Designing a minibinder for a DUF1450 protein

A phenylalanine sits near the end of our target's chain, its aromatic ring next in sequence to another on the same helix. The target is a DUF1450 domain-containing protein from Paenibacillaceae, and the binder is a helical minibinder of 85 residues. Every structure and outcome here is a computed prediction, untested by experiment.

Here is the target: MGLGLVVVEVCTRNEMALLPLEELEEKFPEAAVMRTDCLNMCNLCRARPYAMVNETRIYASTKEECLKQVEEAVQEEIKQFFGE

And here is the starting binder: SPEEEKALEEVKKIAERGVEEFIKEVKEKGIESKKEILKLAMEKAEESAEESMKLVKEKGLEEISDEQYKIVVRRFVKALKAVLS

The predicted pose of the binder on its target:
Amino acid sequence: MGLGLVVVEVCTRNEMALLPLEELEEKFPEAAVMRTDCLNMCNLCRARPYAMVNETRIYASTKEECLKQVEEAVQEEIKQFFGE
Amino acid sequence: SPEEEKALEEVKKIAERGVEEFIKEVKEKGIESKKEILKLAMEKAEESAEESMKLVKEKGLEEISDEQYKIVVRRFVKALKAVLS
């Protein structure tokens, strides 16, 4: 048991915050989902579905595509930890 | 606020100490498995997060808990990548 080190950050005012993102933590024990105040990134928060995976900004035109890209980014970070 | 800034500096110190302990334990135990190194990093990060959250709660500053968590995680991610490189 430990703290997830692949961090998915979502602005609480963004469309992505409406999704059950905590299911990502069940799918990827290495991940942690954090909901944060939209005051950090106002222009991105209001413009498109977006999230951050560690240092990577993920945005797309729809919530579904953005979630797909978030999952891909989480998988890529986990892959980097194992050196593949 | 100045109180929040001071608390976040203490959180950084807690996280840095936790990272030092993580690195030291990897070296002392000769841990070479990437899976075991990741597991240790996750455990040490949780310990640092709990310690720094306790400090934040003692100061009555629970509203900065998201930033406290990010500080801990970001320090450990950086250390983990350096160890695994």

All changes are made in the binder, and each trial is compared with the baseline, the best design so far. We begin from a design that cannot be placed reliably on the target.

Trial 1 puts valine in place of Glu46 on helix 2 and isoleucine in place of Val73 on helix 3. The predicted verdict is that binding worsens. Neither design has a dependable pose, so contacts cannot say why.

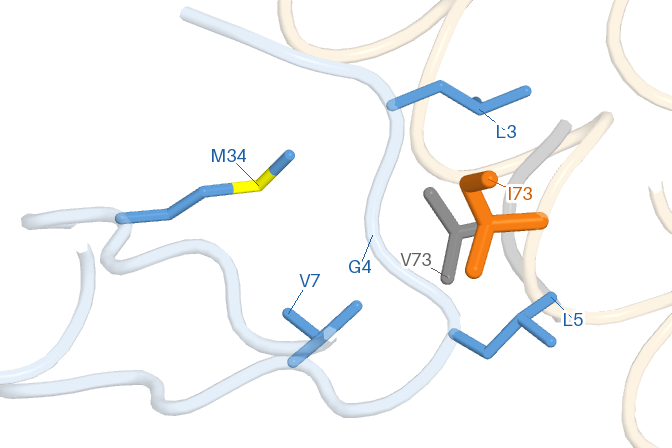
Isoleucine in place of Val73 near target Leu3, Leu5 and Val7, with the old side chain gray, the new one orange and target residues blue. These views use one predicted model apiece and draw its polar contacts as dashes; the text counts only contacts that most of the models share.

Trial 2, isoleucine in place of Leu38 on helix 2 and methionine in place of Val77 on helix 3, seems to hurt predicted binding. These hydrophobic swaps leave the placement uncertain, again with no contacts to interpret.

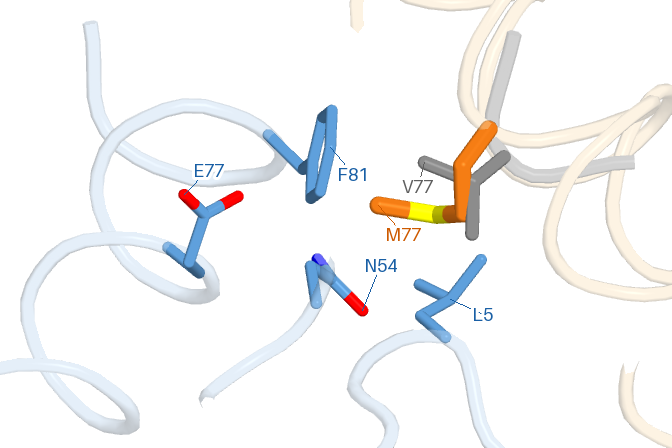
Methionine in place of Val77, near target Leu5, Asn54 and Phe81.

Trial 3 pairs isoleucine in place of Val73 with lysine in place of Leu80, also on helix 3. Against the baseline, it is computed to be worse. There is still no trustworthy interface, and we keep the starting design.

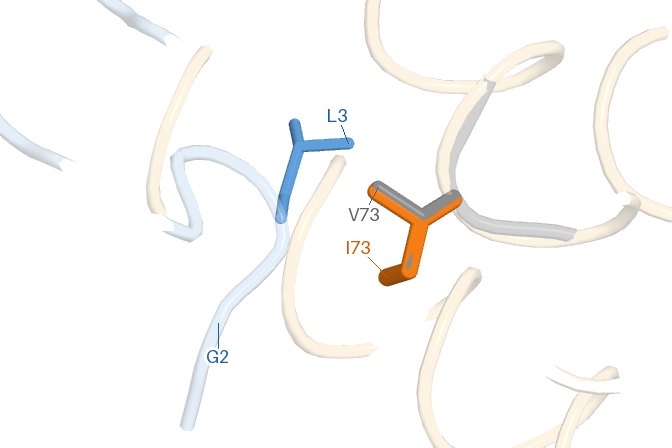
Isoleucine in place of Val73 near target Gly2 and Leu3, with the old binder laid onto the new pose.

In trial 4 we have glycine in place of Leu38 and leucine in place of Lys70. One would expect this variant to bind more tightly than the baseline. A credible pose appears. On helix 3, Leu70 rests against the target's strand residues Glu9 and Met34, while Gly38 grazes target Phe81 and Phe82. Leucine plausibly suits the greasy methionine, and glycine may make room for the rings, but we cannot divide the credit. Both changes carry forward.

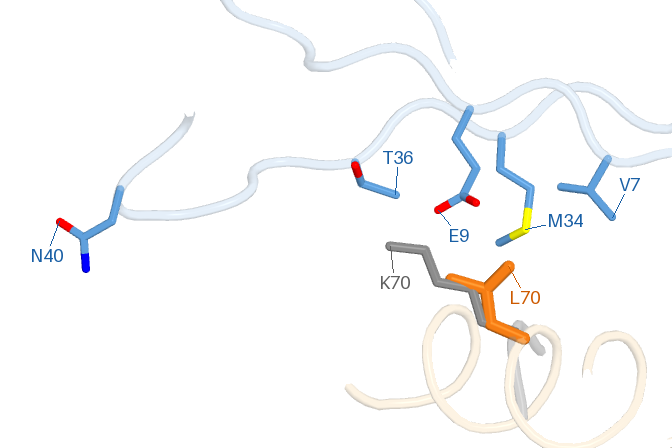
Leucine in place of Lys70, near target Val7, Glu9 and Met34.

Trial 5 puts arginine in place of Lys35 and methionine in place of Ala41, both on helix 2. Predicted binding worsens sharply. Lys35 only brushes target Phe82, and Ala41 target Leu5, yet the variant loses its defined placement. Perhaps there is little room for larger side chains.

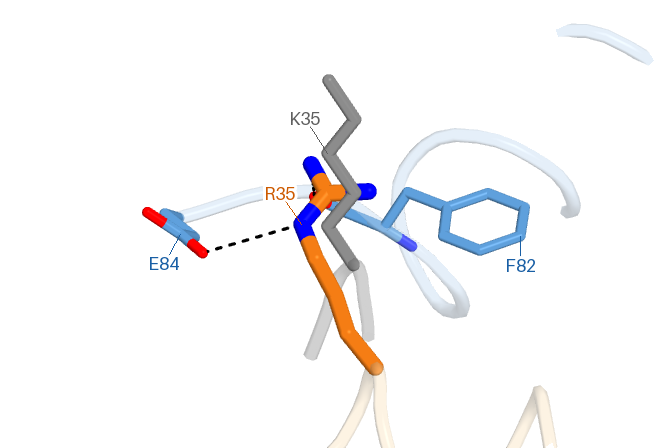
Arginine in place of Lys35, near target Phe82 and Glu84.

Trial 6, methionine in place of Lys39 on helix 2 and lysine in place of Leu80, seems to hurt modelled binding badly. In the baseline, Lys39 skims target Phe82 and Leu80 lies against target Phe81. The variant has no reliable pose, possibly because a charge replaces the nonpolar cover on Phe81.

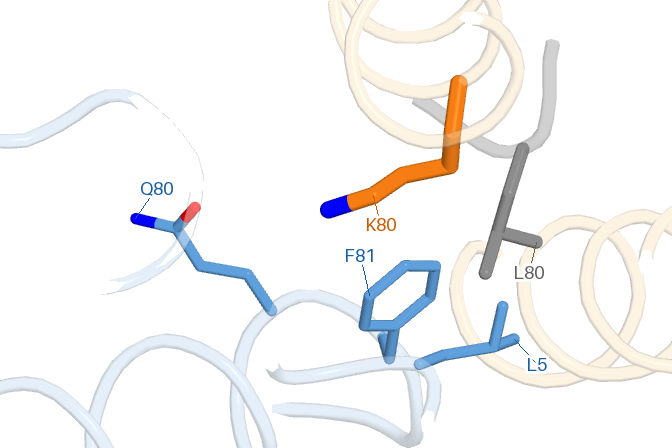
Lysine in place of Leu80, near target Leu5, Gln80 and Phe81.

Trial 7 has alanine in place of Lys34 on helix 2 and arginine in place of Lys81 on helix 3. Relative to the baseline, the prediction is far worse. Lys34 lightly touches the end of the target's chain, while Lys81 forms a salt bridge with target Glu77 and leans on target Phe81. Arginine keeps the charge, yet the pose becomes uncertain, and the contacts do not settle why.

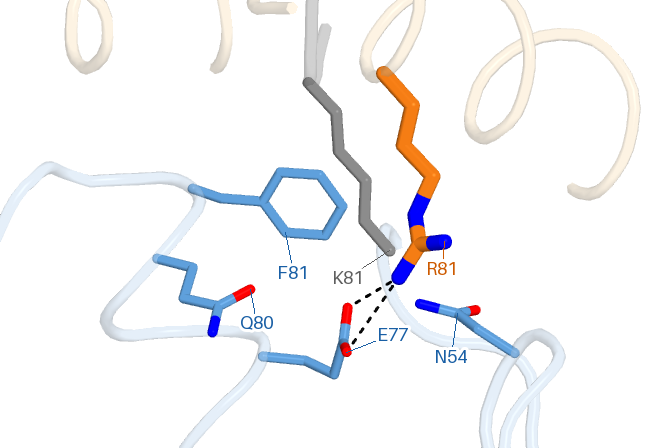
Arginine in place of Lys81, near target Glu77, Gln80 and Phe81.

Trial 8 brings isoleucine in place of Met42 on helix 2 and tyrosine in place of Val73. We would expect much weaker binding than the baseline's. Met42 sits against target Leu5 and Phe82, and Val73 against target Leu3, Leu5 and Val7. No convincing arrangement survives, suggesting that a branched residue at 42 or a large ring at 73 fits poorly.

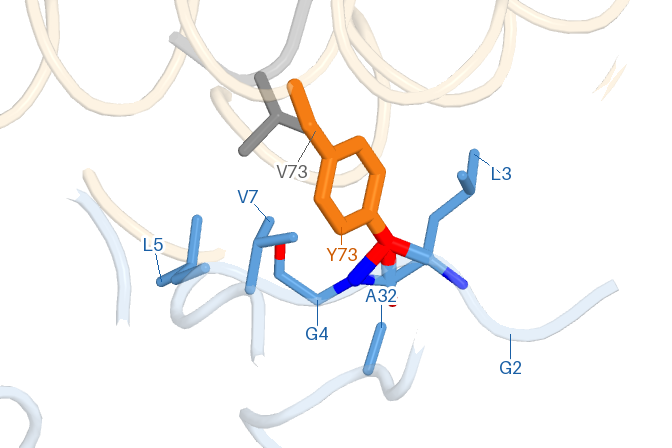
Tyrosine in place of Val73, near target Leu3, Leu5 and Val7.

Trial 9 puts threonine in place of Gly38 and leucine in place of Ala45, both on helix 2. The computed verdict is greatly improved binding. Where glycine hardly reaches, Thr38 nestles against target Phe81 and Phe82 and hydrogen-bonds to the Phe81 backbone. Leu45, like alanine, only grazes target Leu3 and Leu5. Elsewhere, binder Lys34 gains a hydrogen bond to the backbone of target Gly83, while binder Val73 and Val77 lose some packing. Threonine's small size and hydroxyl offer the likelier explanation, though it is not tested alone. This becomes the baseline.

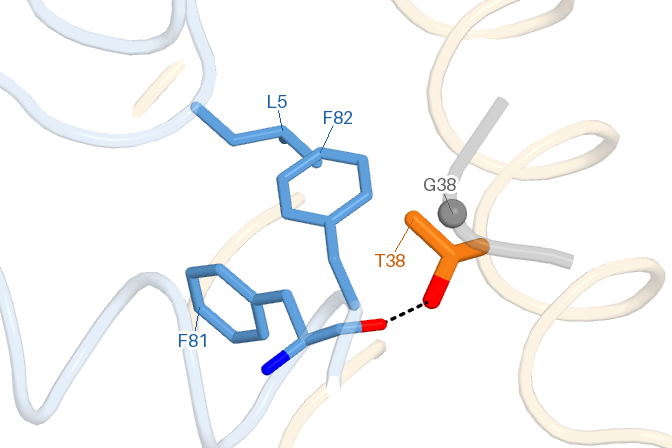
Threonine in place of Gly38, near target Leu5, Phe81 and Phe82.

Trial 10, glutamate in place of Lys39 and leucine in place of Tyr69 on helix 3, seems to help predicted binding. Position 39 has no lasting contact before or after. Tyr69 meets target Met1, Leu3 and Met34 and hydrogen-bonds to the backbone of target Gly4, whereas leucine keeps only Met1. However, binder Met42 gains target Leu3 and Gly4, and binder Leu45 settles onto target Leu5, so a shift in packing may repay the loss. We keep both changes.

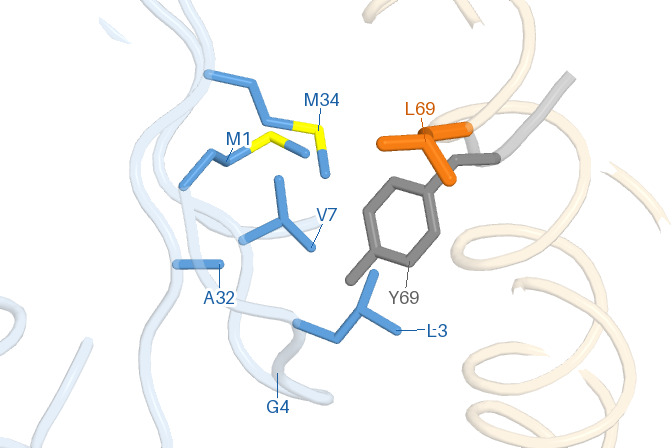
Leucine in place of Tyr69, near target Met1, Leu3, Gly4 and Met34.

Trial 11 has leucine in place of Glu46 and methionine in place of Val73. It is computed to be far worse than the baseline. Glu46 just reaches target Leu3, and Val73 rests on target Val7. The variant cannot be placed with confidence, so added hydrophobic bulk apparently is not enough here.

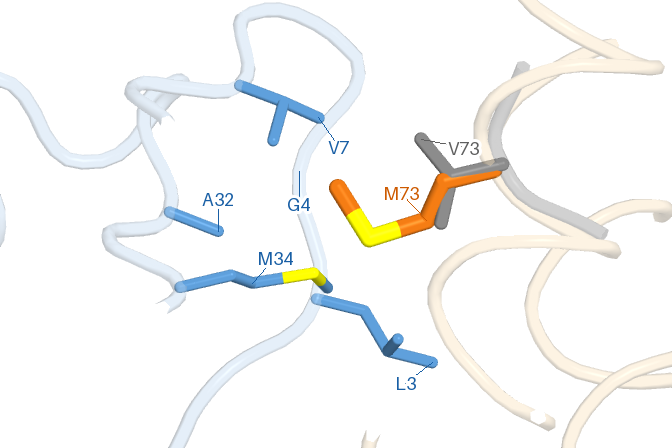
Methionine in place of Val73, overlaid on the earlier pose near target Leu3, Val7 and Met34.

Trial 12 brings alanine in place of Lys35 and alanine in place of Leu45. One would expect tighter binding than the baseline's. Lys35 only brushes target Phe81, whereas Ala35 sits against target Phe82, and position 45 trades target Leu5 for Leu3. Binder Met42 also gains a hydrogen bond with target Leu3, backbone to backbone. Smaller side chains may let helix 2 approach more closely. Both alanines carry forward.

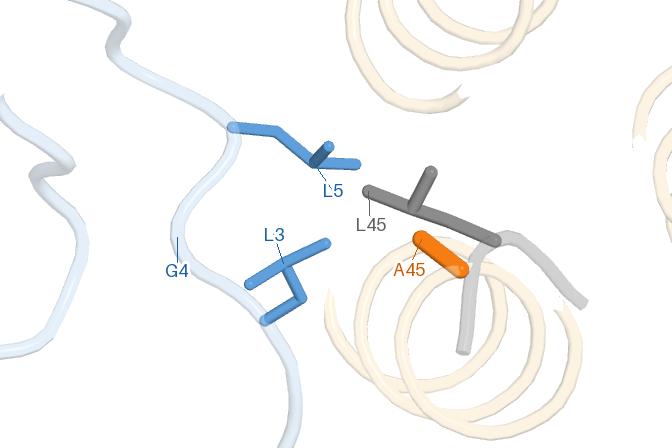
Alanine in place of Leu45, near target Leu3, Gly4 and Leu5.

Trial 13 puts leucine in place of Thr38 and lysine in place of Met42. Modelled binding worsens greatly, and the pose is no longer dependable. Leucine has no hydroxyl to offer the backbone of target Phe81, and lysine brings charge where methionine lies along target Met1, Gly2, Leu3 and Leu5. Either could be responsible.

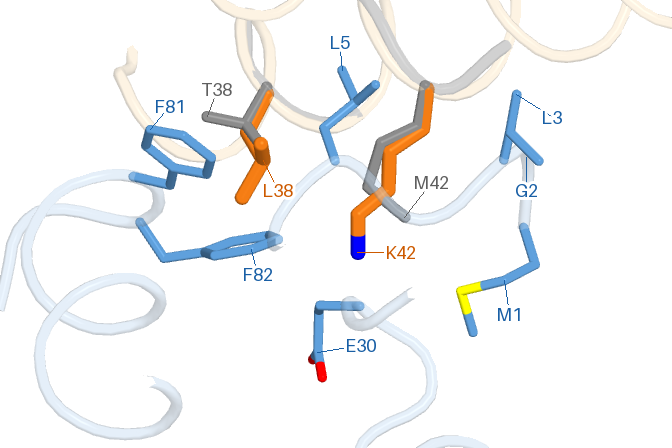
Leucine in place of Thr38 and lysine in place of Met42, overlaid on the earlier pose near target Leu3, Leu5, Phe81 and Phe82.

Trial 14, arginine in place of Glu46 and glycine in place of Val77, seems to do predicted binding serious harm. Baseline Glu46 hydrogen-bonds to the backbone of target Gly2, and Val77 contacts target Leu5 and Asn54. The variant finds no secure placement. Glycine removes a packing side chain and may loosen the helix, though the charge reversal could also matter.

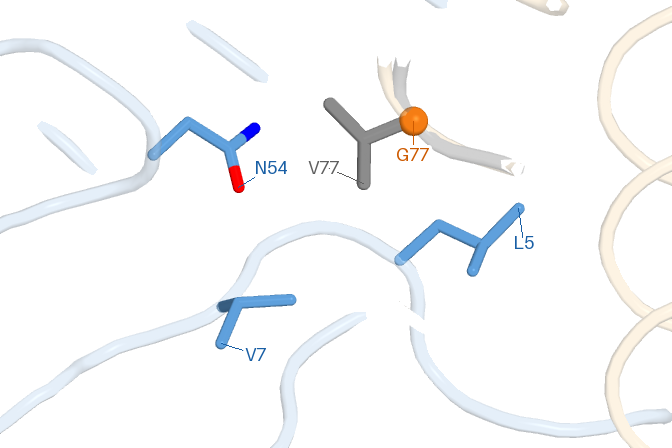
Glycine in place of Val77, overlaid on the earlier pose near target Leu5, Val7 and Asn54.

Trial 15 has arginine in place of Met42 and lysine in place of Glu46. Against the baseline, the prediction is far worse. This time we have a pose to inspect. Arg42 hydrogen-bonds to the backbone of target Gly2 and Leu3, but lacks methionine's packing against target Met1 and Leu3. Lys46 bonds to the target backbone at Met1 instead of Gly2, and binder Lys34 and Ala35 lose packing against target Gly83 and Phe82, respectively. The new hydrogen bonds apparently cannot make up for the lost packing.

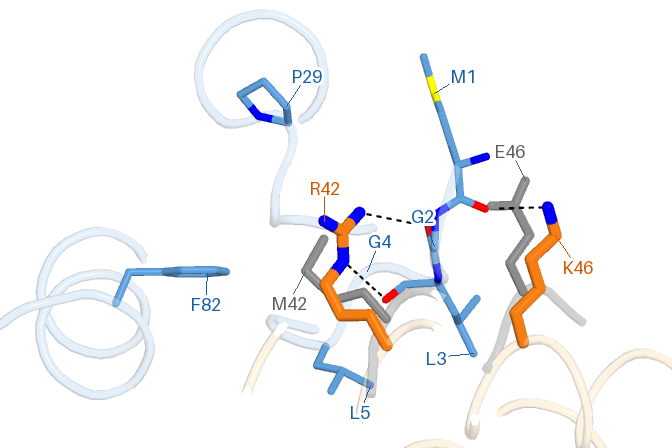
Arginine in place of Met42 and lysine in place of Glu46, near target Met1, Gly2, Leu3 and Leu5.

Trial 16 brings leucine in place of Ala49 on helix 2 and tyrosine in place of Lys81. We would expect this variant to bind much more weakly than the baseline. Ala49 scarcely reaches target Leu3, while Lys81 pairs with target Glu77 and lies along target Phe81. The pose becomes unreliable, perhaps because tyrosine cannot form that salt bridge or because leucine crowds the target's loop.

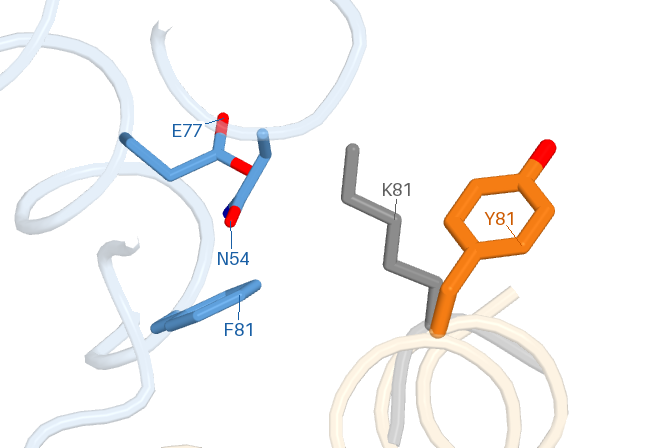
Tyrosine in place of Lys81, overlaid on the earlier pose near target Asn54, Glu77 and Phe81.

The best design is therefore the one from trial 12, predicted to be far better than the start, with a confidently modelled interface. It differs from the start by Ala35, Thr38, Glu39, Leu69 and Leu70.

Here is its sequence: SPEEEKALEEVKKIAERGVEEFIKEVKEKGIESKAEITELAMEKAEESAEESMKLVKEKGLEEISDEQLLIVVRRFVKALKAVLS

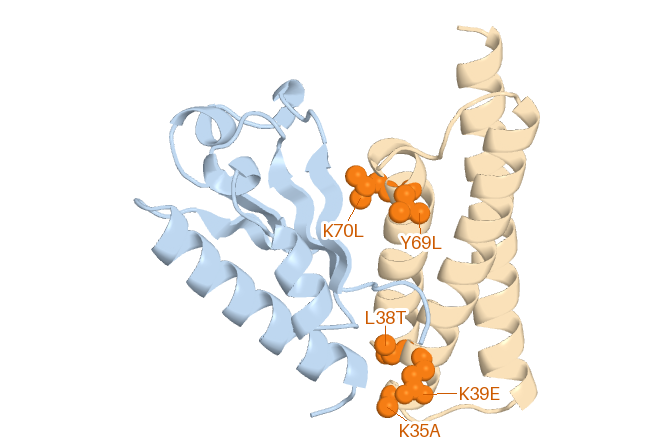
The whole final complex, with the target pale blue, the binder pale orange and side chains that differ from the start as orange spheres.

So what does this target want? Around its Phe81 and Phe82, the predictions favor small residues on binder helix 2, namely Ala35 and the hydrogen-bonding Thr38, with further cover from Lys34, Leu80 and Leu84. Along the target's opening loop, they favor a flexible, nonpolar Met42, a compact Ala45 and Glu46 reaching the backbone. Across target Leu5 and the strands, they favor aliphatic residues on helix 3: Leu69, Leu70, Val73 and Val77. Binder Arg74 and Lys81 add salt bridges to target Glu9 and Glu77, respectively.

The predictions disfavor variants with leucine or isoleucine at binder position 38, larger residues than valine at 73, positive charge at 42, 46 or 80, glycine at 77, or a replacement for Lys81. Because the changes come in pairs, each of these individual preferences remains an inference.